# Residue replacements in an antibody Fv against a DUF930 protein

The target was a DUF930 domain-containing protein from Hyphomicrobiales, possibly a single domain of it. The modelled site combined the start of a helix, a nearby strand and loop, and segments near both termini.

Target sequence: MVRTAVASIIAALILFSGPASASDKLQKHLEDILKRMDPATRLEQVCDAEAMKRINRDNRELRIDRSVVSAITEPRVKGDTLSGSGAAFRSRGKWYQYSFTCKATPDRLRVISFEYKVGHEIPEAQWSQHGLYQ

Starting Fv: VH: EVQLVESGGGLVQPGRSLTLSCGASGFTFSDYAMHWVRQAPGKGLEWVSGILIGGGRTGYADSVKGRFIISRDNAKNSLYLHMRSLTAEDTALYYCAKTLGEGDYGFHALGYWGQGTLVTVSS VL: QSVLTQPPSVSAAPGQKVAISCSGSTSIFEEYYVSWYQQFPGTAPKLLLYDNNKRPSGIPDRFSGSKSGTSATLGITGLQTGDEAVYFCSTRQSLWITLLFGGGTKLTVL

In silico complex, binder last:
């Protein structure tokens, strides 16, 4: 089970982001997109975007272009915090499992805190059952 | 003038396979999530499967998981449902549906529906 | 094992109003938007409302929606004989790609 379009848009814009003023304009555009979503989807999408931002920043060689926090298992929502151990990201055409804890603002437009741990590569034979693609 | 035209339905024996197609026109097919919804004669609506705009991200109802495969070909503006191991419980009119809004964030609202293609599974 | 529960039928006279309920779990209704569909006999369903209370283009404002707690409601005012149809609610049931339909409510206009 996977979410792609908004996460891809957010991820591409984040990876493309330049200085703070350009980032502010981009952030407002992303918030407008997020406001169209139901609360659960908004939380999922903003956390996927933050995962890509943080993991790419910490591991520039990975060049992550997709994240799906709900890929392998359904993450848990508690208040405005989303957490799980069945998330996946795409790096150079391959998918890797990760675990995370993501706390958002009450409107779920921004991430307050994000923690993660990168896990194993997901064998290609398992991609289709999780809706993952190259 | 969104148009969705389902085809490929028919009478099949239990245990057989069938592929449904949905031809789409009047919109940019690749920008919208797509769904299959079925309705058994005299019954309500049952969501079957959905596919996101990227084409690789899919979901299935528990009743069809492992037996049905949804796919899309954005170059041909076509949605498919590959059905295997069919049973009498799969007898229904199968609708192709397009989300109201672009992208995957609106996939929950099915704005446009085809007229359906009938699948009858009987010995 | 989430279920959306609707009354099987409702009825009212032309010009009156009706409310059609859709009951579900708090976890679904707190986190996900409700859509409503109208289906006339022998035709495909038509999206009537989305995102709880928004009308697509072409749907008159006598159709309205609300959601609170464990229930969503479709309201129809100024009832017309042409409103006789089956009405379905729908929502997601998880963060995964899934949809769930209610059992449908047959509206009879007397």
């Amino acid at each position: 089970m996977v979410r792609t379009a908004v996460a891809s848009i957010i991820a591409a814009l984040i990876l493309f982001s330049g200085p703070a003023s350009a980032s502010d304009k981009l952030q407002k555009h992303l918030e407008d997109i997020l406001k169209r979503m139901d609360p659960a989807t908004r939380l999922e999408q903003v956390c996927d975007a933050e995962a890509m931002k943080r993991i790419n920043r910490d591991n520039r060689e990975l060049r992550i272009d997709r994240s799906v926090v709900s890929a392998i298992t359904e993450p848990r929502v508690k208040g405005d915090t989303l957490s799980g151990s069945g998330a996946a990201f795409r790096s150079r055409g391959k998918w890797y499992q990760y675990s995370f804890t993501c706390k958002a603002t009450p409107d779920r437009l921004r991430v307050i805190s994000f923690e993660y741990k990168v896990g194993h590569e997901i064998p290609e034979a398992q991609w289709s059952q999780h809706g993952l693609y190259q | 003038e969104v148009q969705l035209v389902e085809s490929g339905g028919g009478l099949v024996q239990p245990g057989r396979s069938l592929t449904l197609s949905c031809g789409a026109s009047g919109f940019t097919f690749s920008d919208y999530a797509m769904h299959w919804v079925r309705q058994a004669p005299g019954k309500g609506l049952e969501w079957v499967s959905g596919i996101l705009i990227g084409g690789g991200r899919t979901g299935y109802a528990d009743s069809v998981k492992g037996r049905f495969i949804i796919s899309r070909d954005n170059a041909k503006n076509s949605l498919y449902l590959h059905m295997r191991s069919l049973t009498a419980e799969d007898t229904a009119l199968y609708y192709c549906a397009k989300t109201l809004g672009e992208g995957d964030y609106g996939f929950h609202a099915l704005g446009y529906w085809g007229q359906g293609t009938l699948v009858t599974v009987s010995s | 094992q989430s279920v959306l529960t609707q009354p099987p039928s409702v009825s009212a006279a032309p010009g009156q109003k009706v409310a059609i309920s859709c009951s579900g779990s708090t976890s679904i209704f707190e986190e996900y938007y409700v859509s409503w569909y109208q289906q006339f006999p022998g035709t495909a369903p038509k999206l009537l409302l989305y995102d709880n209370n928004k009308r697509p283009s072409g749907i008159p404002d006598r159709f309205s929606g609300s959601k609170s707690g464990t229930s969503a409601t479709l309201g129809i005012t100024g009832l017309q004989t042409g409103d006789e149809a089956v009405y379905f609610c729908s929502t997601r049931q998880s963060l995964w790609i899934t949809l769930l339909f209610g059992g449908g409510t047959k509206l009879t206009v007397l």

All structures and binding changes were computed by a model that scored predicted interfaces; none was measured. H: and L: mark the antibody's heavy and light chains, each numbered sequentially, and unprefixed residues belong to the target. Each mutant was compared with the parent sequence, the best design up to that point.

## 1. L:Tyr33→Glu + L:Thr98→Ser

L:Tyr33 in CDR-L1 lay against Met37, Asp38 and Pro39 and hydrogen-bonded to the Met37 backbone, while L:Thr98 in CDR-L3 had no consistent contact. The mutant was predicted to bind far worse and was dropped.

No reliable complex emerged. Glutamate may have sacrificed ring packing while repelling Asp38, but the two replacements were not separated.

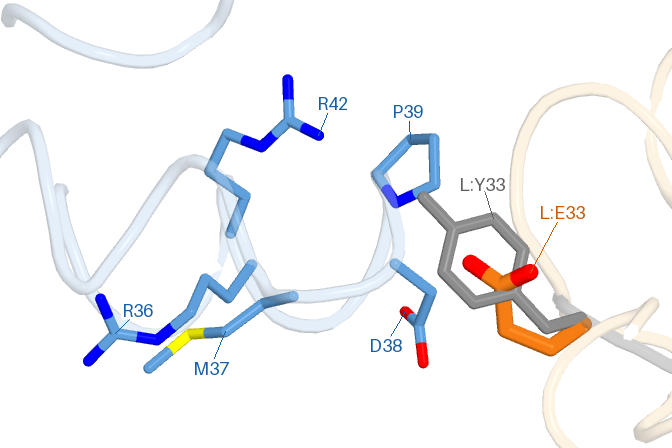
L:Tyr33→Glu near target Met37, Asp38 and Pro39, with the old side chain gray, the new one orange and target residues blue. Throughout, dashed lines are the polar contacts of just the one model drawn; some don't hold up in repeat predictions, and the text doesn't count them.

## 2. H:Gly56→Glu + L:Ser94→Arg

H:Gly56 in CDR-H2 grazed Gly131, Leu132 and Tyr133, and L:Ser94 in CDR-L3 rested on Glu74. Predicted affinity was lower, so the parent sequence stood.

The mutant's binding position was uncertain. Both replacements put long, charged side chains in place of small residues, and either could have crowded the interface.

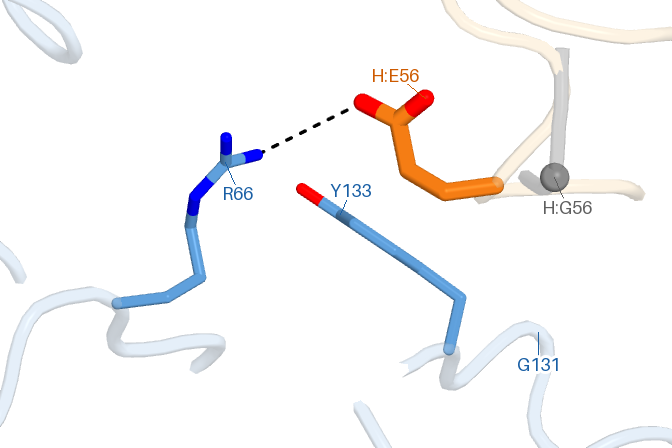
H:Gly56→Glu with target Arg66, Gly131 and Tyr133.

## 3. L:Trp96→Arg + L:Ile97→Val

In CDR-L3, L:Trp96 covered Thr73 and Glu74 and hydrogen-bonded to the Ser70 backbone, whereas L:Ile97 made no lasting contact. This pair was predicted to be beneficial and entered the parent sequence.

L:Arg96 hydrogen-bonded to the backbones of Ser70, Ala71 and Ile72, and met Glu74 through packing and a backbone hydrogen bond. L:Val97 stayed unengaged. Arginine's donor groups plausibly suited the loop's carbonyl oxygens, although a contribution from valine could not be excluded.

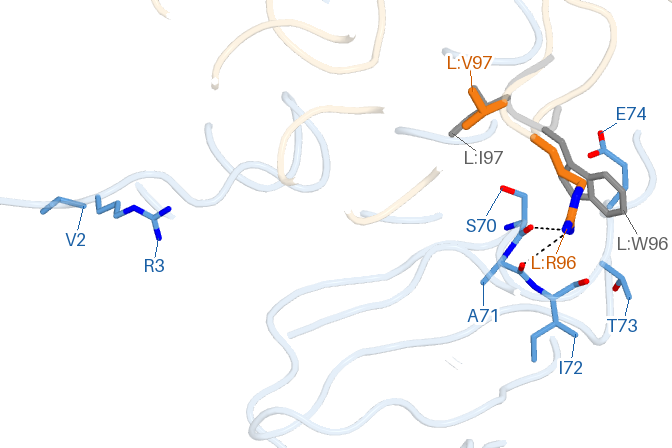
L:Trp96→Arg + L:Ile97→Val beside the target loop from Ser70 to Glu74.

## 4. L:Tyr33→Trp

L:Tyr33 packed along Met37, Asp38 and Pro39, with a hydrogen bond to the Met37 backbone. Its replacement was predicted to be neutral, leaving the parent sequence unchanged.

Tryptophan lost the hydrogen bond but extended the packing to Arg36. The broader ring may have roughly compensated for the missing polar contact.

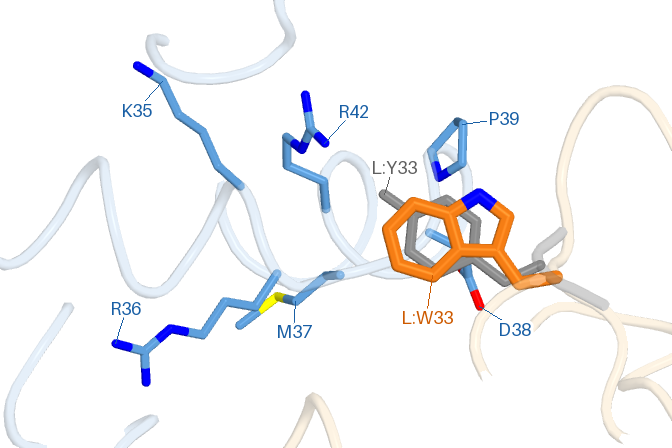
L:Tyr33→Trp with target Arg36, Met37, Asp38 and Pro39.

## 5. H:Phe107→Tyr + H:His108→Asn + L:Tyr33→Trp

In CDR-H3, H:Phe107 had no regular target partner and H:His108 only brushed Asp38. L:Tyr33 still contacted Met37 through Pro39. The triple mutant was a better predicted binder and became the parent sequence.

L:Trp33 again covered Arg36 through Pro39, and neither new heavy-chain residue held a contact. Because tryptophan alone had been neutral, the gain probably involved the heavy-chain replacements, alone or in combination with it. Direct contacts did not explain it.

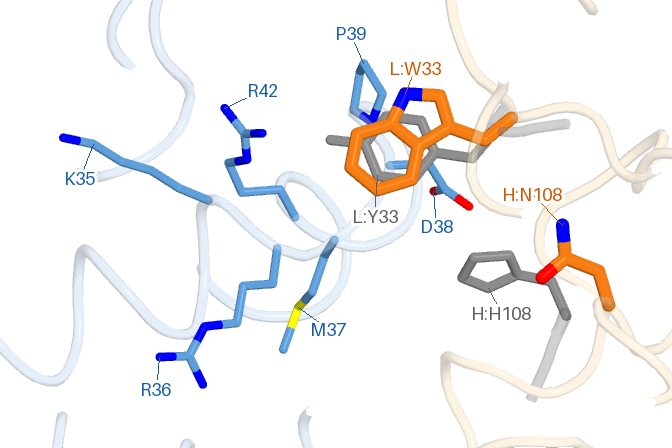
L:Tyr33→Trp + H:His108→Asn near target Lys35 through Pro39.

## 6. L:Asn52→Asp

L:Asn52 in CDR-L2 did not consistently reach the target. Predicted affinity was about the same, and the parent sequence was retained.

Aspartate found no partner either, consistent with a position that tolerated added negative charge on a side chain of similar size.

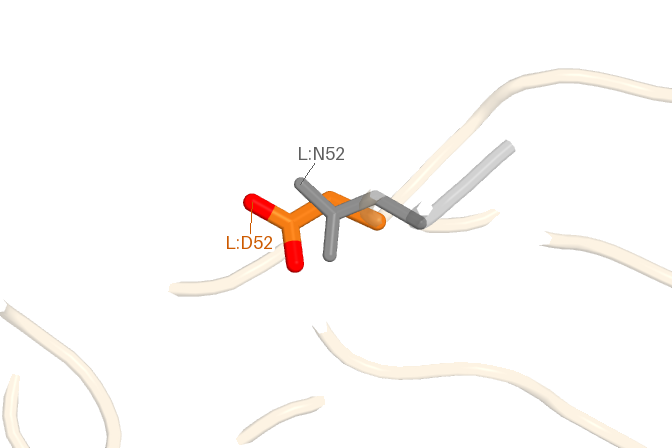
L:Asn52→Asp, with no target residue close enough to draw.

## 7. H:Tyr105→Asn + L:Ser94→Ile

H:Tyr105 in CDR-H3 lay against Ala5, Met37 and Thr41, while L:Ser94 touched Glu74 only lightly. The mutant was expected to be a much weaker binder and was discarded.

It could not be placed confidently. Asparagine may have been too small to replace the ring's packing, or branched, nonpolar isoleucine may have fitted poorly beside Glu74.

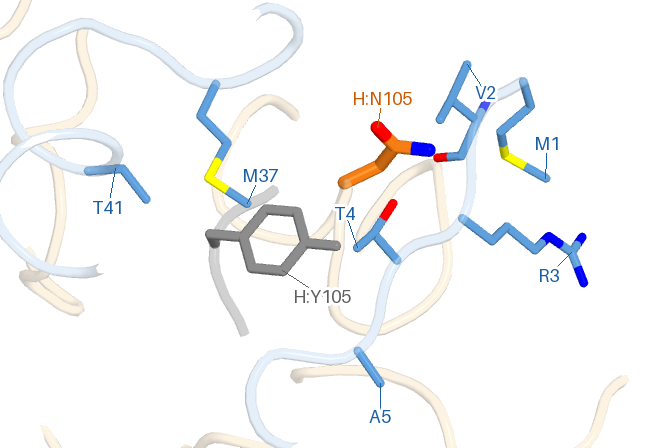
H:Tyr105→Asn laid onto the parent pose, with target Ala5, Met37 and Thr41.

## 8. H:Phe29→Leu + L:Asn52→Asp

Neither H:Phe29 in CDR-H1 nor L:Asn52 maintained a target contact. The mutant was predicted to bind better, and both replacements were carried forward.

The new residues also lacked stable contacts. The neutral result of mutant 6 pointed to H:Leu29 or to the combination. This heavy-chain position usually packs beneath CDR-H1, so an indirect effect on loop shape was possible but not shown.

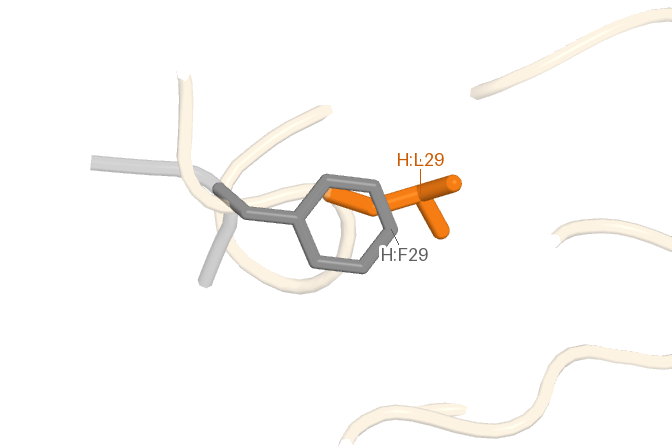
H:Phe29→Leu, with no target residue within drawing range.

## 9. L:Arg96→Leu

L:Arg96 hydrogen-bonded to the backbone from Ser70 to Ile72 and also engaged Glu74. Leucine was predicted to be deleterious and was not kept.

Only its packing against Glu74 remained, and neighboring L:Leu95 lost its own backbone hydrogen bond to that residue. A hydrocarbon side chain cannot donate hydrogen bonds, which likely loosened the fit of CDR-L3 against the target loop.

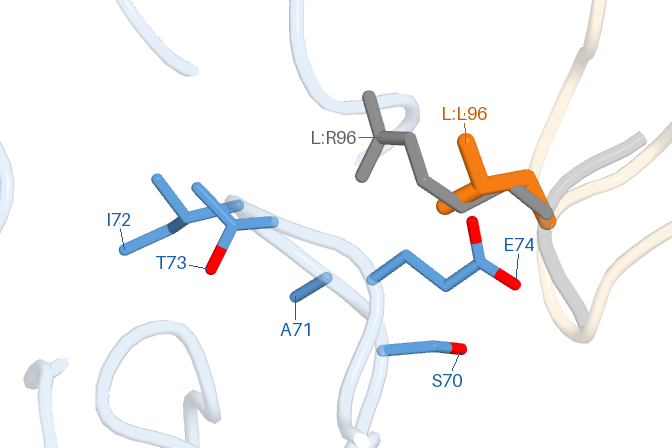
L:Arg96→Leu with target Ser70 through Glu74.

## 10. H:Arg57→Gly + L:Arg92→His

H:Arg57 in CDR-H2 rested on Val68 and Gly131 and hydrogen-bonded to Ser70. L:Arg92 in CDR-L3 formed a salt bridge with Asp38 and a hydrogen bond with Thr41. Predicted affinity was far lower, so both arginines stayed.

The binding pose moved, with H:Gly57 merely skimming His130 and Gly131 and L:His92 holding no contact. The loss of reach and positive charge probably mattered, though each position's share was unresolved.

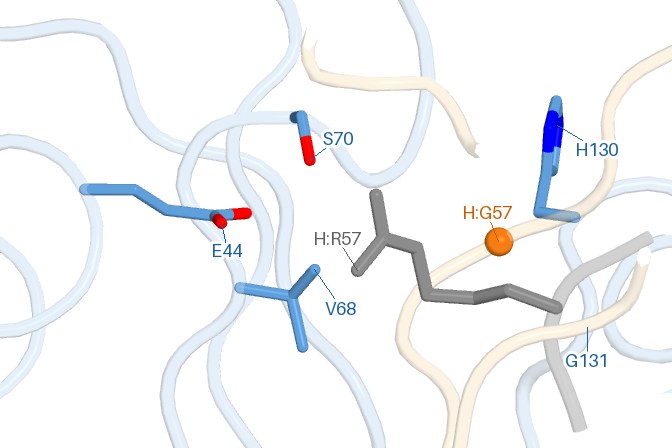
H:Arg57→Gly with target Val68, Ser70, His130 and Gly131.

## 11. L:Ser94→Asn + L:Arg96→Trp

Both original residues contacted Glu74, and L:Arg96 also bonded to the backbone from Ser70 to Ile72. The mutant was a poorer predicted binder and was set aside.

L:Asn94 still met Glu74. L:Trp96 covered Thr73 and Glu74 but hydrogen-bonded only to Ser70. Elsewhere, H:Asp104 gained packing against Val2, and H:Arg57 left Val68. Reduced hydrogen bonding to the loop was a likely cause, in line with mutant 9, although asparagine may have contributed.

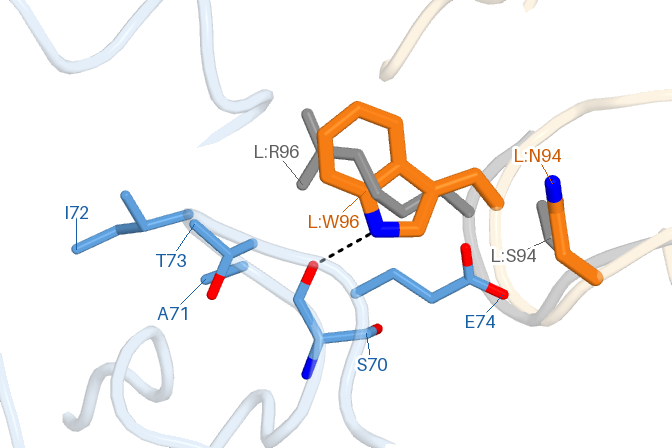
L:Ser94→Asn + L:Arg96→Trp beside target Ser70 through Glu74.

## 12. L:Glu31→Phe + L:Arg92→Tyr

L:Glu31 in CDR-L1 made a salt bridge with Arg108 and a backbone-to-backbone hydrogen bond with Ala40. L:Arg92 paired with Asp38 and Thr41. The replacements were predicted to be strongly deleterious, and neither was adopted.

No dependable pose was obtained. Uncharged aromatic rings could not reproduce either salt bridge, suggesting that charge pairing mattered at one or both positions.

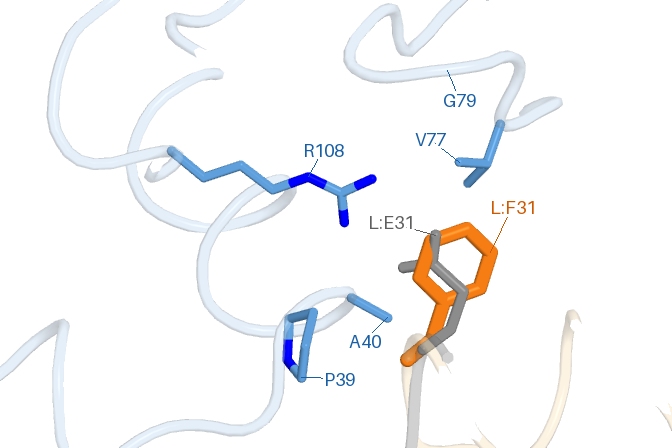
L:Glu31→Phe superimposed on the parent pose, with target Pro39, Ala40 and Arg108.

## 13. L:Glu30→Ile + L:Ser94→Ile + L:Arg96→Trp

L:Glu30 in CDR-L1 grazed Pro39, L:Ser94 lay against Glu74, and L:Arg96 bonded along the loop from Ser70 to Glu74. The mutant was predicted to bind much worse and was rejected.

Its contacts could not be assigned reliably. Losing arginine probably contributed, as in mutant 11, and either isoleucine could have deepened the loss. L:Ile94 had also appeared in mutant 7 but was never tested alone.

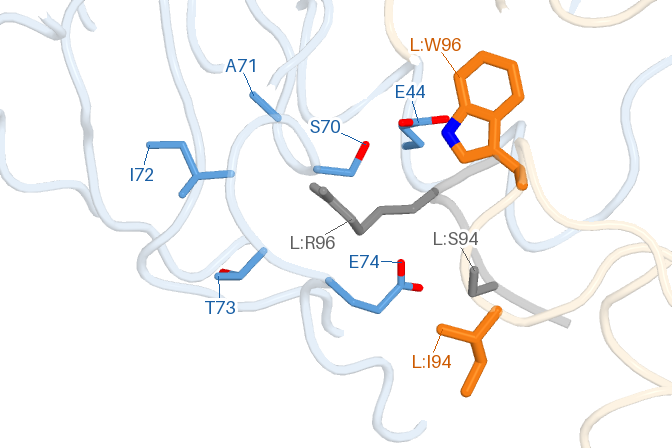
L:Ser94→Ile + L:Arg96→Trp laid onto the parent pose, with target Glu44 and Ser70 through Glu74.

## 14. L:Arg96→Lys

This replacement preserved the positive charge of L:Arg96, which contacted Ser70, Ala71, Ile72 and Glu74. The mutant was expected to be a weaker binder, so arginine remained.

Lysine kept the same hydrogen-bond partners and packed against Thr73 instead of Glu74, so the contacts offered little explanation. Charge alone appeared insufficient; arginine's flat guanidinium group may have met several carbonyls with better geometry.

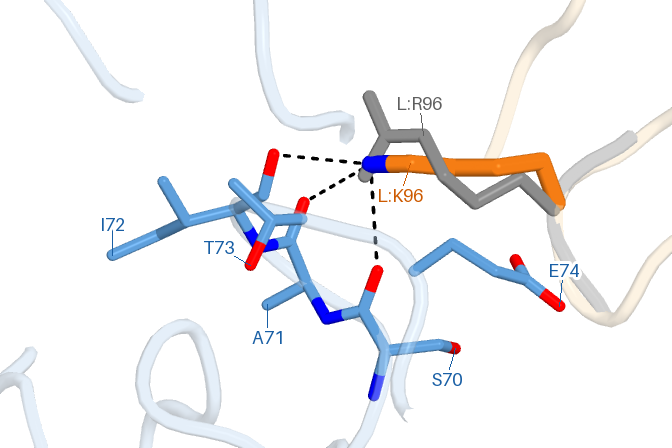
L:Arg96→Lys beside target Ser70 through Glu74.

## 15. L:Glu30→Asp

L:Glu30 made only marginal contact with Pro39. Shortening it left predicted affinity essentially unchanged, and the parent sequence stood.

Aspartate touched Pro39 just as lightly, while H:Tyr105 gained packing against Arg36. This peripheral position seemed to accept either acidic residue.

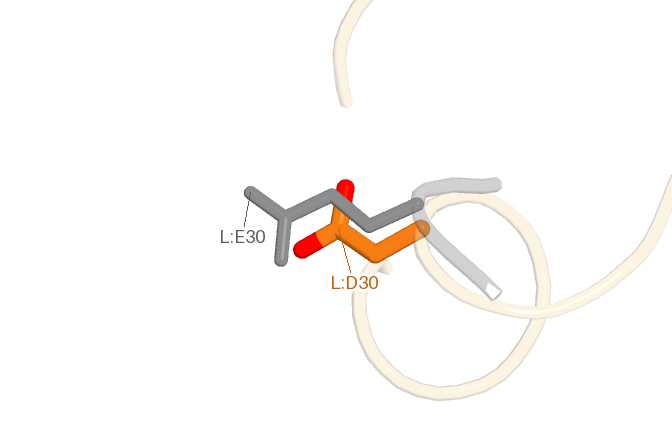
L:Glu30→Asp, with no target residue near enough to show.

## 16. L:Thr98→Pro

L:Thr98 sat in CDR-L3 without a persistent target contact. With proline, predicted affinity was higher, and the mutant became the parent sequence.

Proline made no stable contact itself, but the Fv shifted on the target. H:Thr58 gained a backbone-to-backbone hydrogen bond with Gly131 and packing against Tyr133, and L:Arg92 gained a salt bridge with Glu44. Proline's restricted backbone may have shaped CDR-L3 in a way that seated both chains more favorably.

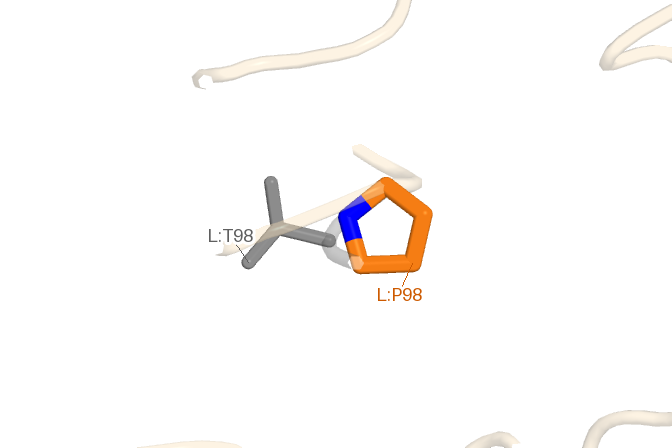
L:Thr98→Pro with the earlier binder laid onto the new pose and no target residue close enough to draw.

## 17. H:Gly55→Leu + H:Gly56→Glu + L:Leu95→Ile

In CDR-H2, H:Gly55 brushed Arg66 and Val68, and H:Gly56 shared a backbone hydrogen bond with Tyr133. L:Leu95 nestled among Ala40, Glu44, Glu74, Pro75 and Leu82. The mutant was predicted to bind worse and was not retained.

H:Leu55 only grazed Asp48 and Val68. H:Glu56 formed a salt bridge with Arg66 and packed against Tyr133 but lost the backbone bond. L:Ile95 exchanged Leu82 for Ser70, and L:Glu31 lost a hydrogen bond to the Ala40 backbone. These losses may have outweighed the new salt bridge, though no single replacement was isolated.

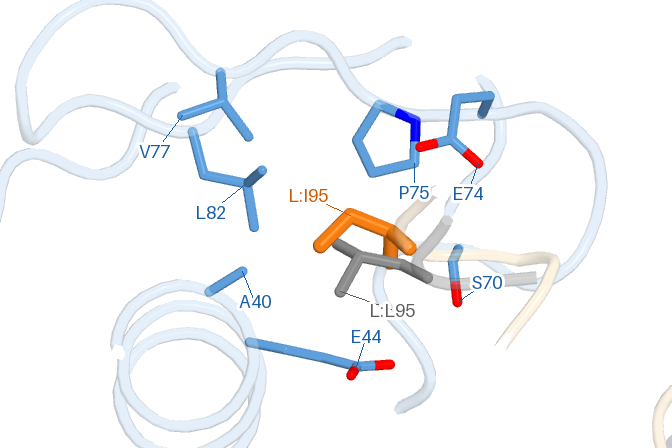
L:Leu95→Ile with target Ala40, Glu44, Ser70, Glu74, Pro75 and Leu82.

## Final design and target preferences

Mutant 16 was the best design overall and was predicted to bind far better than the starting Fv, through a confidently modelled interface. It carried H:Phe29→Leu + H:Phe107→Tyr + H:His108→Asn + L:Tyr33→Trp + L:Asn52→Asp + L:Trp96→Arg + L:Ile97→Val + L:Thr98→Pro.

Final Fv: VH: EVQLVESGGGLVQPGRSLTLSCGASGFTLSDYAMHWVRQAPGKGLEWVSGILIGGGRTGYADSVKGRFIISRDNAKNSLYLHMRSLTAEDTALYYCAKTLGEGDYGYNALGYWGQGTLVTVSS VL: QSVLTQPPSVSAAPGQKVAISCSGSTSIFEEYWVSWYQQFPGTAPKLLLYDDNKRPSGIPDRFSGSKSGTSATLGITGLQTGDEAVYFCSTRQSLRVPLLFGGGTKLTVL

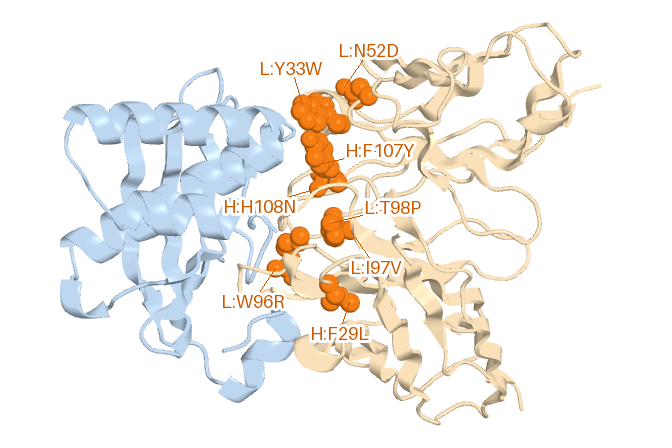
The final complex, with the target pale blue, the binder pale orange and side chains that differ from the start as orange spheres.

The predictions favored an interface centered on CDR-L3. The clearest preference was for L:Arg96, donating hydrogen bonds to the backbone from Ser70 to Ile72. Beside it, L:Leu95 supplied nonpolar packing, small polar L:Ser94 bonded to Glu74, and L:Arg92 reached Thr41 and Glu44. L:Pro98 was favored without contacting the target, apparently through loop shape.

Around this center, the preferred designs kept acidic L:Glu31 opposite Arg108, either tyrosine or tryptophan at L:33 against Met37 and Asp38, long H:Arg57 over Val68, and aromatic H:Tyr105 near Thr41. In the final pose, H:Gly56 and H:Thr58 held the target's C-terminal segment through backbone hydrogen bonds.

The predictions disfavored leucine or even lysine at L:96. They also disfavored combinations that removed the salt bridges, stripped the rings from L:33 or H:105, or enlarged H:Gly56 or L:Ser94, although these combined replacements left the cost at each position uncertain.